# An antibody Fv against a Terrabacteria ferredoxin

The target, a ferredoxin from the Terrabacteria group: MTNSPIPASSTSETALQQGVLQQSVDALALTSIQRHVLICADQSIPKCCDKAASLEAWDYLKNRLKELKLDIPTAERPTSIFRTKVHCLRVCQKGPILLVYPDGVWYHSATPSVIERIIQEHLIGGQVVEEYAFLSHPLPDLPQP

The starting Fv, numbered sequentially along each chain: VH: EVKLVESEGGLVQPGSSMKFSCTASGFTFSKFFMAWVRQVPGKGLEWVANIYKSEAFKDYLDSLKSRFIISRDNAKNILYLQMSSLKSEDTATYYCARIGIPFYLDYWGQGTTLTVSS VL: DIVMTQSQKFMSTSVGDRVSVTCKASQNIYEFLAWYQQKPGQSPKALIYSASTRASGVPDRFTGSGSGTDFTLTINNVQSEDLAYFCQQSYTGPYTFGGGTKLEIK

Here is the predicted structure of the unmutated complex.
Amino acid sequence: MTNSPIPASSTSETALQQGVLQQSVDALALTSIQRHVLICADQSIPKCCDKAASLEAWDYLKNRLKELKLDIPTAERPTSIFRTKVHCLRVCQKGPILLVYPDGVWYHSATPSVIERIIQEHLIGGQVVEEYAFLSHPLPDLPQP
Amino acid sequence: EVKLVESEGGLVQPGSSMKFSCTASGFTFSKFFMAWVRQVPGKGLEWVANIYKSEAFKDYLDSLKSRFIISRDNAKNILYLQMSSLKSEDTATYYCARIGIPFYLDYWGQGTTLTVSS
Amino acid sequence: DIVMTQSQKFMSTSVGDRVSVTCKASQNIYEFLAWYQQKPGQSPKALIYSASTRASGVPDRFTGSGSGTDFTLTINNVQSEDLAYFCQQSYTGPYTFGGGTKLEIK
């Protein structure tokens, strides 16, 4: 009774798959991300706000970060802001709900006008938009060994 | 060229209703936020209402929200303002305007005058 | 509501002069400030947004500056048809306007 070695095609597929993922890492500049903005949008059951409203807020966020070149690193600023629409953030009131990590700031009523203030005051200026923030909980440091 | 053309204004009595329309051309109407602004004689400019690309979000001056309704028809490129229970203080020139980013009024209509008087 | 104050309602000047129109916000509005020009019998026209960015087609004789609470519109080479200027905060609704500044051209 003998065990066969892993076929060469299996090894080649793993190497090819790793190369494809590295291309995505490079193309998206994932290692330059300093902040990640998540917004509740495109829900199947829109409990926190109307689906069209949440998609409009998402489109505003995405396009505005692009216009300001905040979604890519630059020579003057070698960091970027990543953004993701999610179907649910489990907070089903006063949507759209928007979350900024690692800051841990949770915003309600993230309409396009509120998103513009979040971009300018918080993401650029470092000041939480307190009027619409309902939680500030920075993620805790990892324990030191 | 961007054009915004408000419907004809008028003289109405207190308690009346009126609806303004604004026909937009020269841009993709459905991709822009829109506003109504009024200029009250002797008092200046006042933001009346705004509407986003769809009717999902509407904002009003607090004192007007019970009597005024902003709406839009993206298929016809028309912005509307429905005004009810009109009062003499609603006398003003009303402007249709396009909202630019970040939330300034990059194009204005010619204006239409509403007079509310006995 | 954010109160926008233009402390001078009238300013006397001459064609070709340089004038500065000021606007003060009742709270920090960062750079969320726009300027409009209104000529007699016309609707307002956008001049400046984001405190210092000229709107499309606006000549460079118009310059916006300031941030926070204090803002200035500088008009170089004043022309005979330059009449009224309004500031507007674009920070939070309701988006309020200043009372306006009229230039009296001599």

All structures and binding changes described here are computational predictions, not experimental observations.

## The light-chain loops

Round 1 combined light F32Y and Y91V. Light Phe32 lay against target Glu116, Arg117 and Gln120, while light Tyr91 packed against and hydrogen-bonded to target Arg117 and Glu121. The result was a large predicted loss, and the complex could not be modelled reliably. Valine cannot make those hydrogen bonds, though the added hydroxyl at 32 may also have fitted poorly.

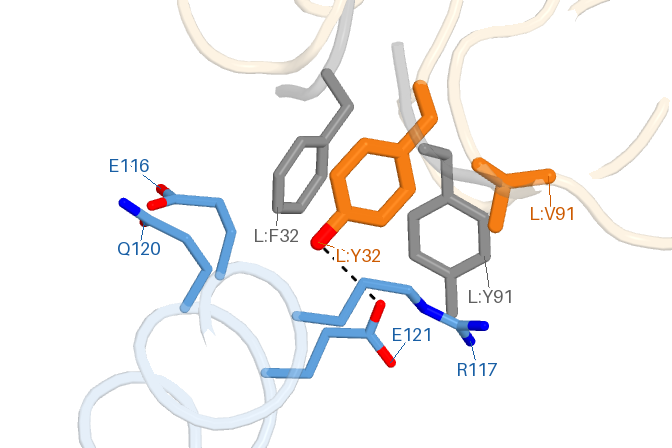
Light F32Y and Y91V near target Glu116, Arg117, Gln120 and Glu121, with old side chains gray, new ones orange and target residues blue. Each close-up shows one of several predicted models, with close polar atoms joined by dashes; only those that persist from model to model count as bonds in the text.

Round 2 paired light Y91L, at the same hydrogen-bonding position, with light Y30W, where the tyrosine touched target Glu121. This was predicted to impair binding. Trp30 additionally reached target Gln127, but Leu91 kept only its packing on target Arg117. A purely greasy side chain at 91 probably left the charged groups there without a polar partner.

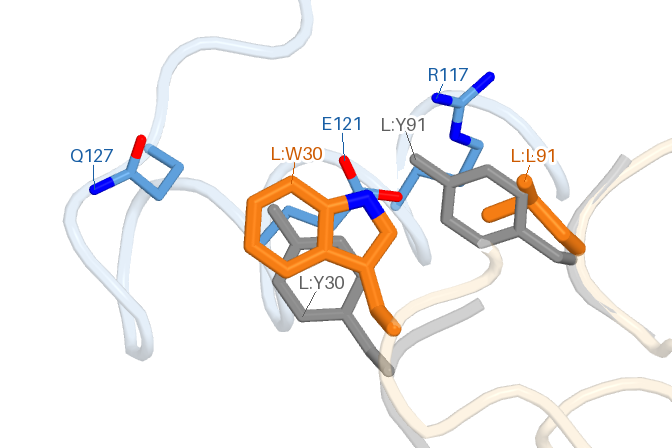
Light Y91L and Y30W with target Arg117, Glu121 and Gln127.

## The heavy-chain loops

In round 3, heavy F33V shortened a side chain resting on target Tyr60 and Pro112, and heavy A56W enlarged one touching target Ala53. The pair was predicted to be damaging. The Fv adopted a different pose, with Val33 grazing target Gly125 and Trp56 against target Arg77 and Pro78. Either the lost ring or the added bulk could have dislodged it.

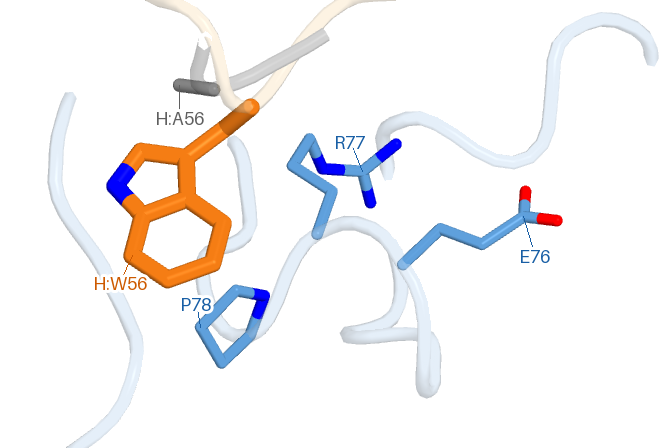
Heavy A56W near target Glu76, Arg77 and Pro78, with the old binder laid onto the new pose.

Round 4 tried heavy F33L, again at the contact with target Tyr60 and Pro112, alongside heavy I101W, where isoleucine packed against target Tyr60 and Arg64. The substitutions were predicted to be strongly deleterious, and no trustworthy pose emerged. Both residues bordered the same target tyrosine, so removing a ring on one side and adding a bulky indole on the other may have spoiled the fit around it.

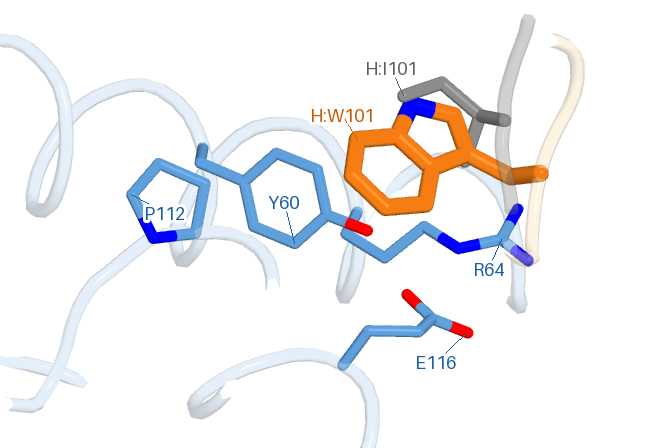
Heavy I101W with target Tyr60, Arg64, Pro112 and Glu116.

Round 5 introduced heavy F57I and F103I. Heavy Phe57 had covered target Ala53, Pro96, Thr111 and Pro112, and heavy Phe103 had covered target Tyr60, Pro112, Ser113 and Glu116. A large predicted loss followed, again without a dependable model of the complex. Isoleucine, shorter and branched near the backbone, presumably could not replace both flat rings around target Pro112.

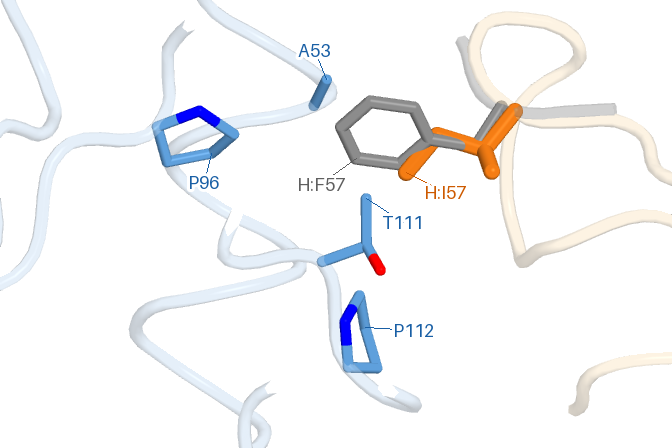
Heavy F57I with target Ala53, Pro96, Thr111 and Pro112.

Heavy F57I returned in round 6, now with heavy S54T, whose serine hydrogen-bonded to target Glu56. This was predicted to be harmful, though less so than round 5. Thr54 kept the bond and heavy Ala56 picked up target Ala52, but Ile57 touched only target Ala53 and Thr111, having lost both prolines. The milder outcome suggested that replacing heavy Phe103 had contributed to the previous loss.

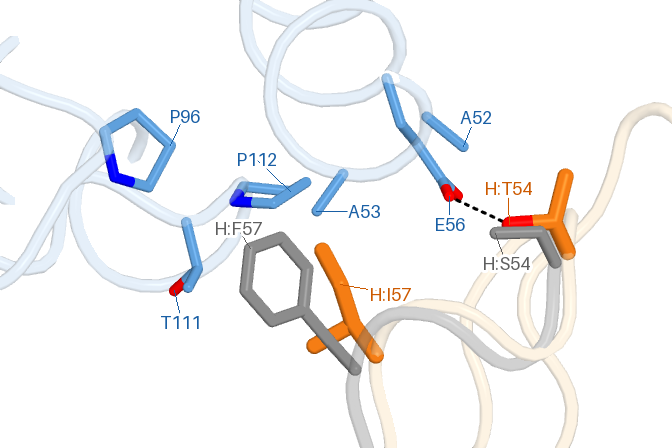
Heavy F57I and S54T with target Ala52, Ala53, Glu56, Pro96, Thr111 and Pro112.

## Heavy and light contacts along the target helices

Round 7 put leucine in place of the same phenylalanine, heavy F57L, and added light T92S, where threonine hydrogen-bonded to target Arg117. The pair was predicted to improve binding and became the current lead. Leu57 retained target Ala53 and Pro112, Ser92 merely brushed target Arg117 and Glu131, and heavy Ala56 gained target Ala52. Leucine, branching farther out, may have suited this spot better than isoleucine, but the sparser contacts did not explain the gain.

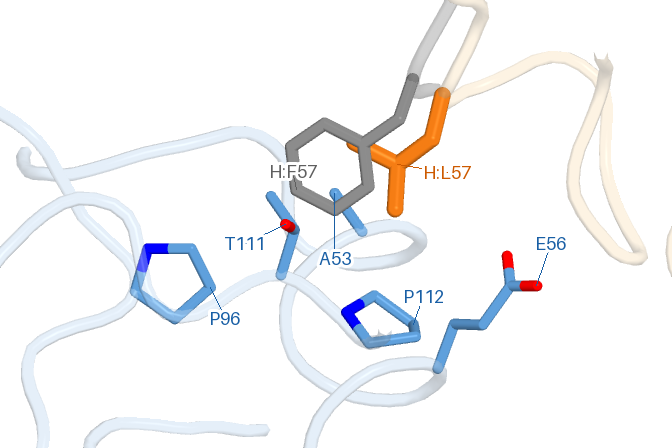
Heavy F57L with target Ala53, Glu56, Pro96, Thr111 and Pro112.

Round 8 trimmed two side chains: heavy I101V, against target Tyr60 and Arg64, and light F32L, against target Glu116, Arg117 and Gln120. The outcome was a predicted loss. Val101 kept both partners, whereas Leu32 held only target Gln120. Light Ser92 formed a hydrogen bond to target Arg117, and heavy Leu57 shifted from target Pro112 to Thr111. The likeliest cost was the ring at light 32, which had offered a broad face to several long side chains.

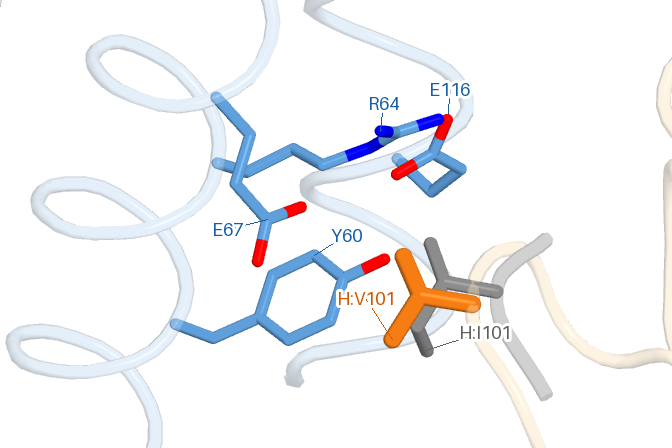
Heavy I101V with target Tyr60, Arg64, Glu67 and Glu116.

Round 9 brought heavy F33Y, on target Tyr60 and Pro112, together with light Y95W, whose tyrosine only grazed target Ser113. These were predicted to be advantageous, and both entered the current lead. Tyr33 preserved the packing, and Trp95 made no persistent target contact. Elsewhere, heavy Pro102 gained target Arg64, and light Tyr91 added a backbone hydrogen bond to target Arg117. The benefit may have come indirectly, through the seating of the loops, and could not be assigned to either substitution.

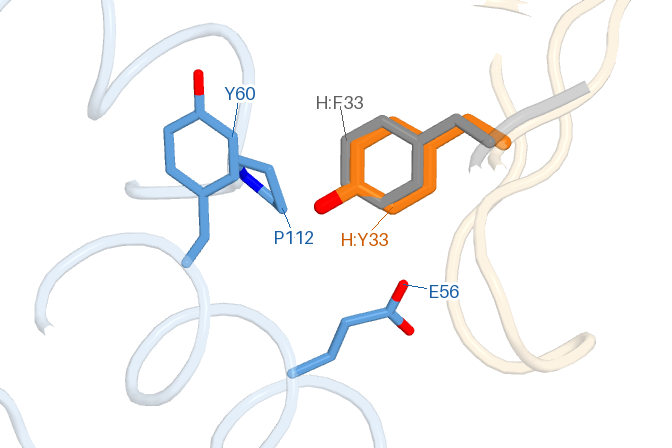
Heavy F33Y with target Glu56, Tyr60 and Pro112.

Round 10 combined heavy F103H, at the ring spanning target Tyr60, Pro112, Ser113 and Glu116, with light Y30F, beside target Glu121. Binding was predicted to be greatly impaired. His103 lost target Pro112 and Glu116, while Phe30 kept target Glu121 and added Gln127. A smaller, more polar ring probably filled the site at 103 poorly, although the missing hydroxyl at light 30 could also have mattered.

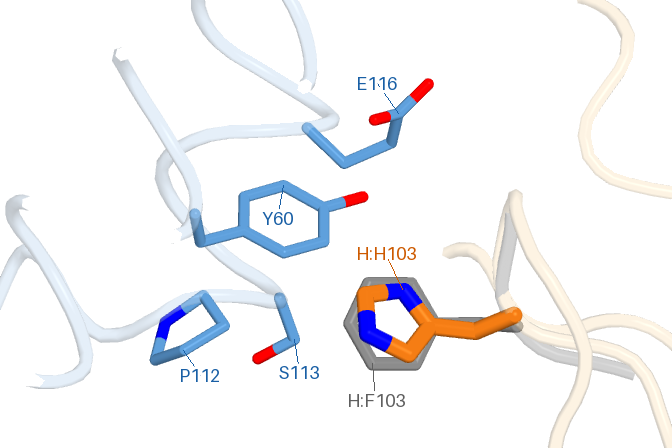
Heavy F103H with target Tyr60, Pro112, Ser113 and Glu116.

In round 11 the substitutions were heavy Y52F and P102R. Heavy Tyr52 rested on target Pro112 and hydrogen-bonded to target Ser113; heavy Pro102 lay against target Arg64 and Glu116. Together they were predicted to be highly damaging. Phe52 packed against target Glu56 and Pro112 but lacked the hydrogen bond. Arg102 bonded to target Gln120, yet sat close to the like charge of target Arg64, and heavy Ile101 lost target Tyr60 and Arg64. Repulsion and the loss of proline's rigidity may have displaced this stretch of CDR-H3.

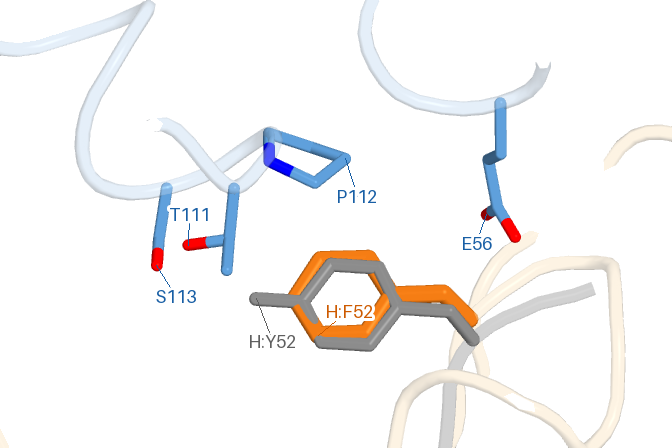
Heavy Y52F with target Glu56, Thr111, Pro112 and Ser113.

Round 12 revisited that tyrosine with heavy Y52R and added light F32Q, at the ring lying on target Glu116, Arg117 and Gln120. This gave a large predicted loss, with the Fv's placement left uncertain. Flexible polar side chains were probably poor stand-ins for two well-seated rings.

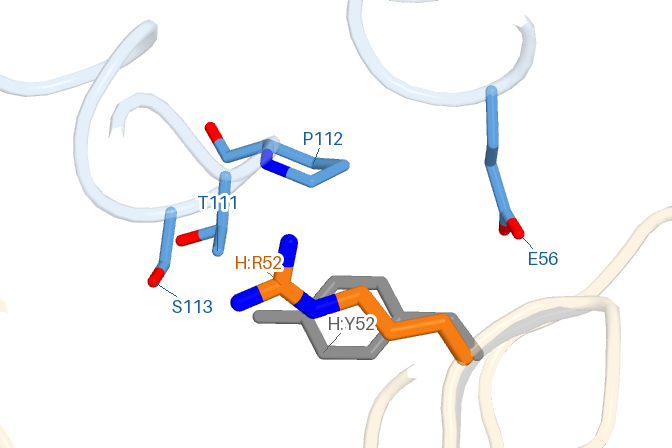
Heavy Y52R near target Glu56, Thr111, Pro112 and Ser113, with the variant laid onto the earlier design's pose.

## CDR-L3 and the charged patch

Round 13 introduced light Y91R and G93E. Light Tyr91 packed against and hydrogen-bonded to target Arg117 and Glu121, while light Gly93 had no lasting target contact. The pair produced a predicted gain and was carried into the current lead. Arg91 formed a salt bridge with target Glu121 and still packed against target Arg117, despite their like charges. Unlike valine or leucine, it offered the glutamate a polar partner, which plausibly outweighed the repulsion. Glu93 made no consistent target contact, but an indirect contribution remained possible.

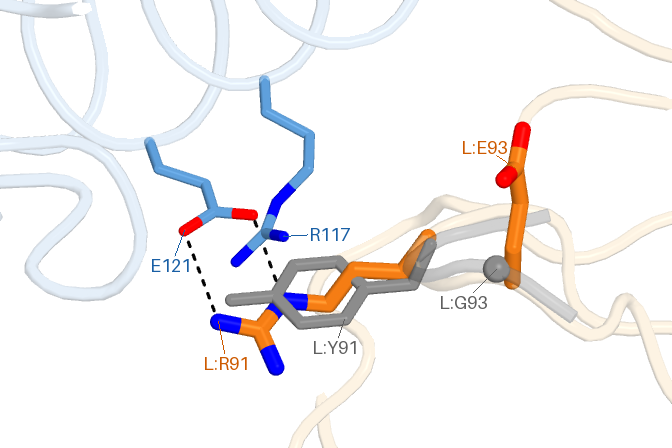
Light Y91R and G93E with target Arg117 and Glu121.

## CDR-H3 and CDR-H2

Round 14 combined heavy I101F, against target Tyr60 and Arg64, with heavy F103V, against target Tyr60, Pro112, Ser113 and Glu116. The exchange was predicted to be very harmful. Phe101 kept its partners and reached target Glu67, but Val103 fell out of steady contact, and heavy Tyr33 slipped from target Tyr60 toward Glu56. A ring at 101 apparently could not make up for the one removed at 103.

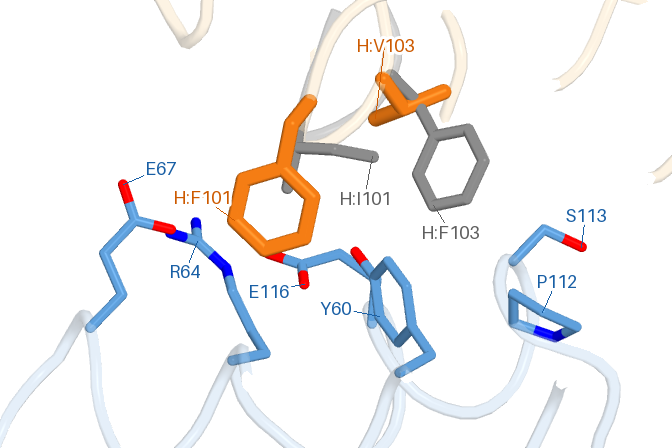
Heavy I101F and F103V with target Tyr60, Arg64, Glu67, Pro112, Ser113 and Glu116.

Round 15 tested heavy K53R and S54V. Both original residues made backbone hydrogen bonds to target Glu56, and the lysine also packed against it. The pair was predicted to be neutral, so the current lead stood. Arg53 formed salt bridges with target Glu56 and Asp59, Val54 touched target Ala52, and heavy Tyr33 gained a hydrogen bond to target Glu56. Both backbone bonds disappeared, however, so the new interactions may simply have balanced the old.

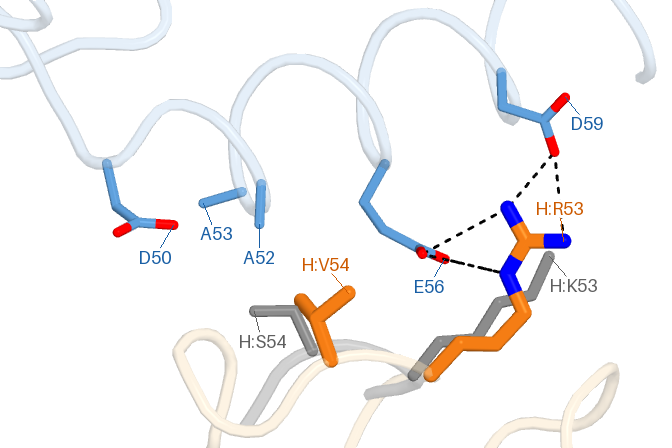
Heavy S54V and K53R with target Asp50, Ala52, Ala53, Glu56 and Asp59.

## The interface as a whole

The best design was that of round 13, carrying heavy F33Y and F57L with light Y91R, T92S, G93E and Y95W. Its interface was confidently modelled, and it showed a large predicted gain over the start.

Its sequence: VH: EVKLVESEGGLVQPGSSMKFSCTASGFTFSKFYMAWVRQVPGKGLEWVANIYKSEALKDYLDSLKSRFIISRDNAKNILYLQMSSLKSEDTATYYCARIGIPFYLDYWGQGTTLTVSS VL: DIVMTQSQKFMSTSVGDRVSVTCKASQNIYEFLAWYQQKPGQSPKALIYSASTRASGVPDRFTGSGSGTDFTLTINNVQSEDLAYFCQQSRSEPWTFGGGTKLEIK

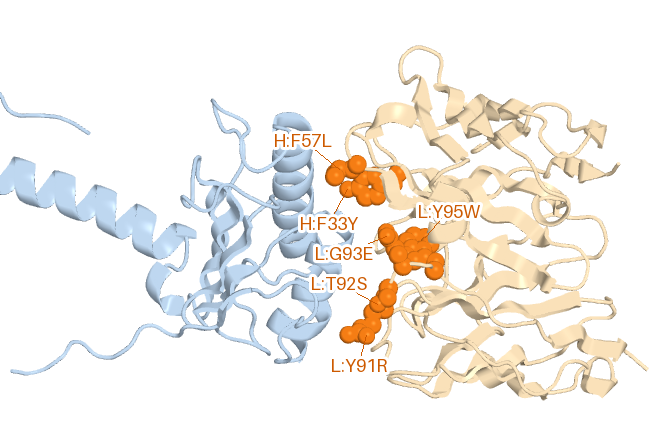
The final complex, with the target pale blue, the binder pale orange and side chains that differ from the start as orange spheres.

Because substitutions always came in pairs, the preference at any one position remains an inference. The predictions favored aromatic rings around target Tyr60 and Pro112: phenylalanine at heavy 103, and tyrosine or phenylalanine at heavy 33. They also favored heavy Tyr52, bonded to target Ser113, with heavy Ile101 and Pro102 against target Arg64. Leucine was accommodated at heavy 57 beside target Ala53, and heavy 53 and 54 allowed some variation around target Glu56.

On the light chain, the predictions favored Phe32 across target Glu116, Arg117 and Gln120, and a long polar residue at 91 able to engage target Glu121, with arginine in the best design and light Tyr30 alongside. They argued against shrinking the rings at heavy 33, heavy 103 or light 32, and against aliphatic residues at light 91. Tryptophan at heavy 56 or 101, isoleucine at heavy 57, and arginine at heavy 102 near target Arg64 appeared only in designs predicted to bind less well.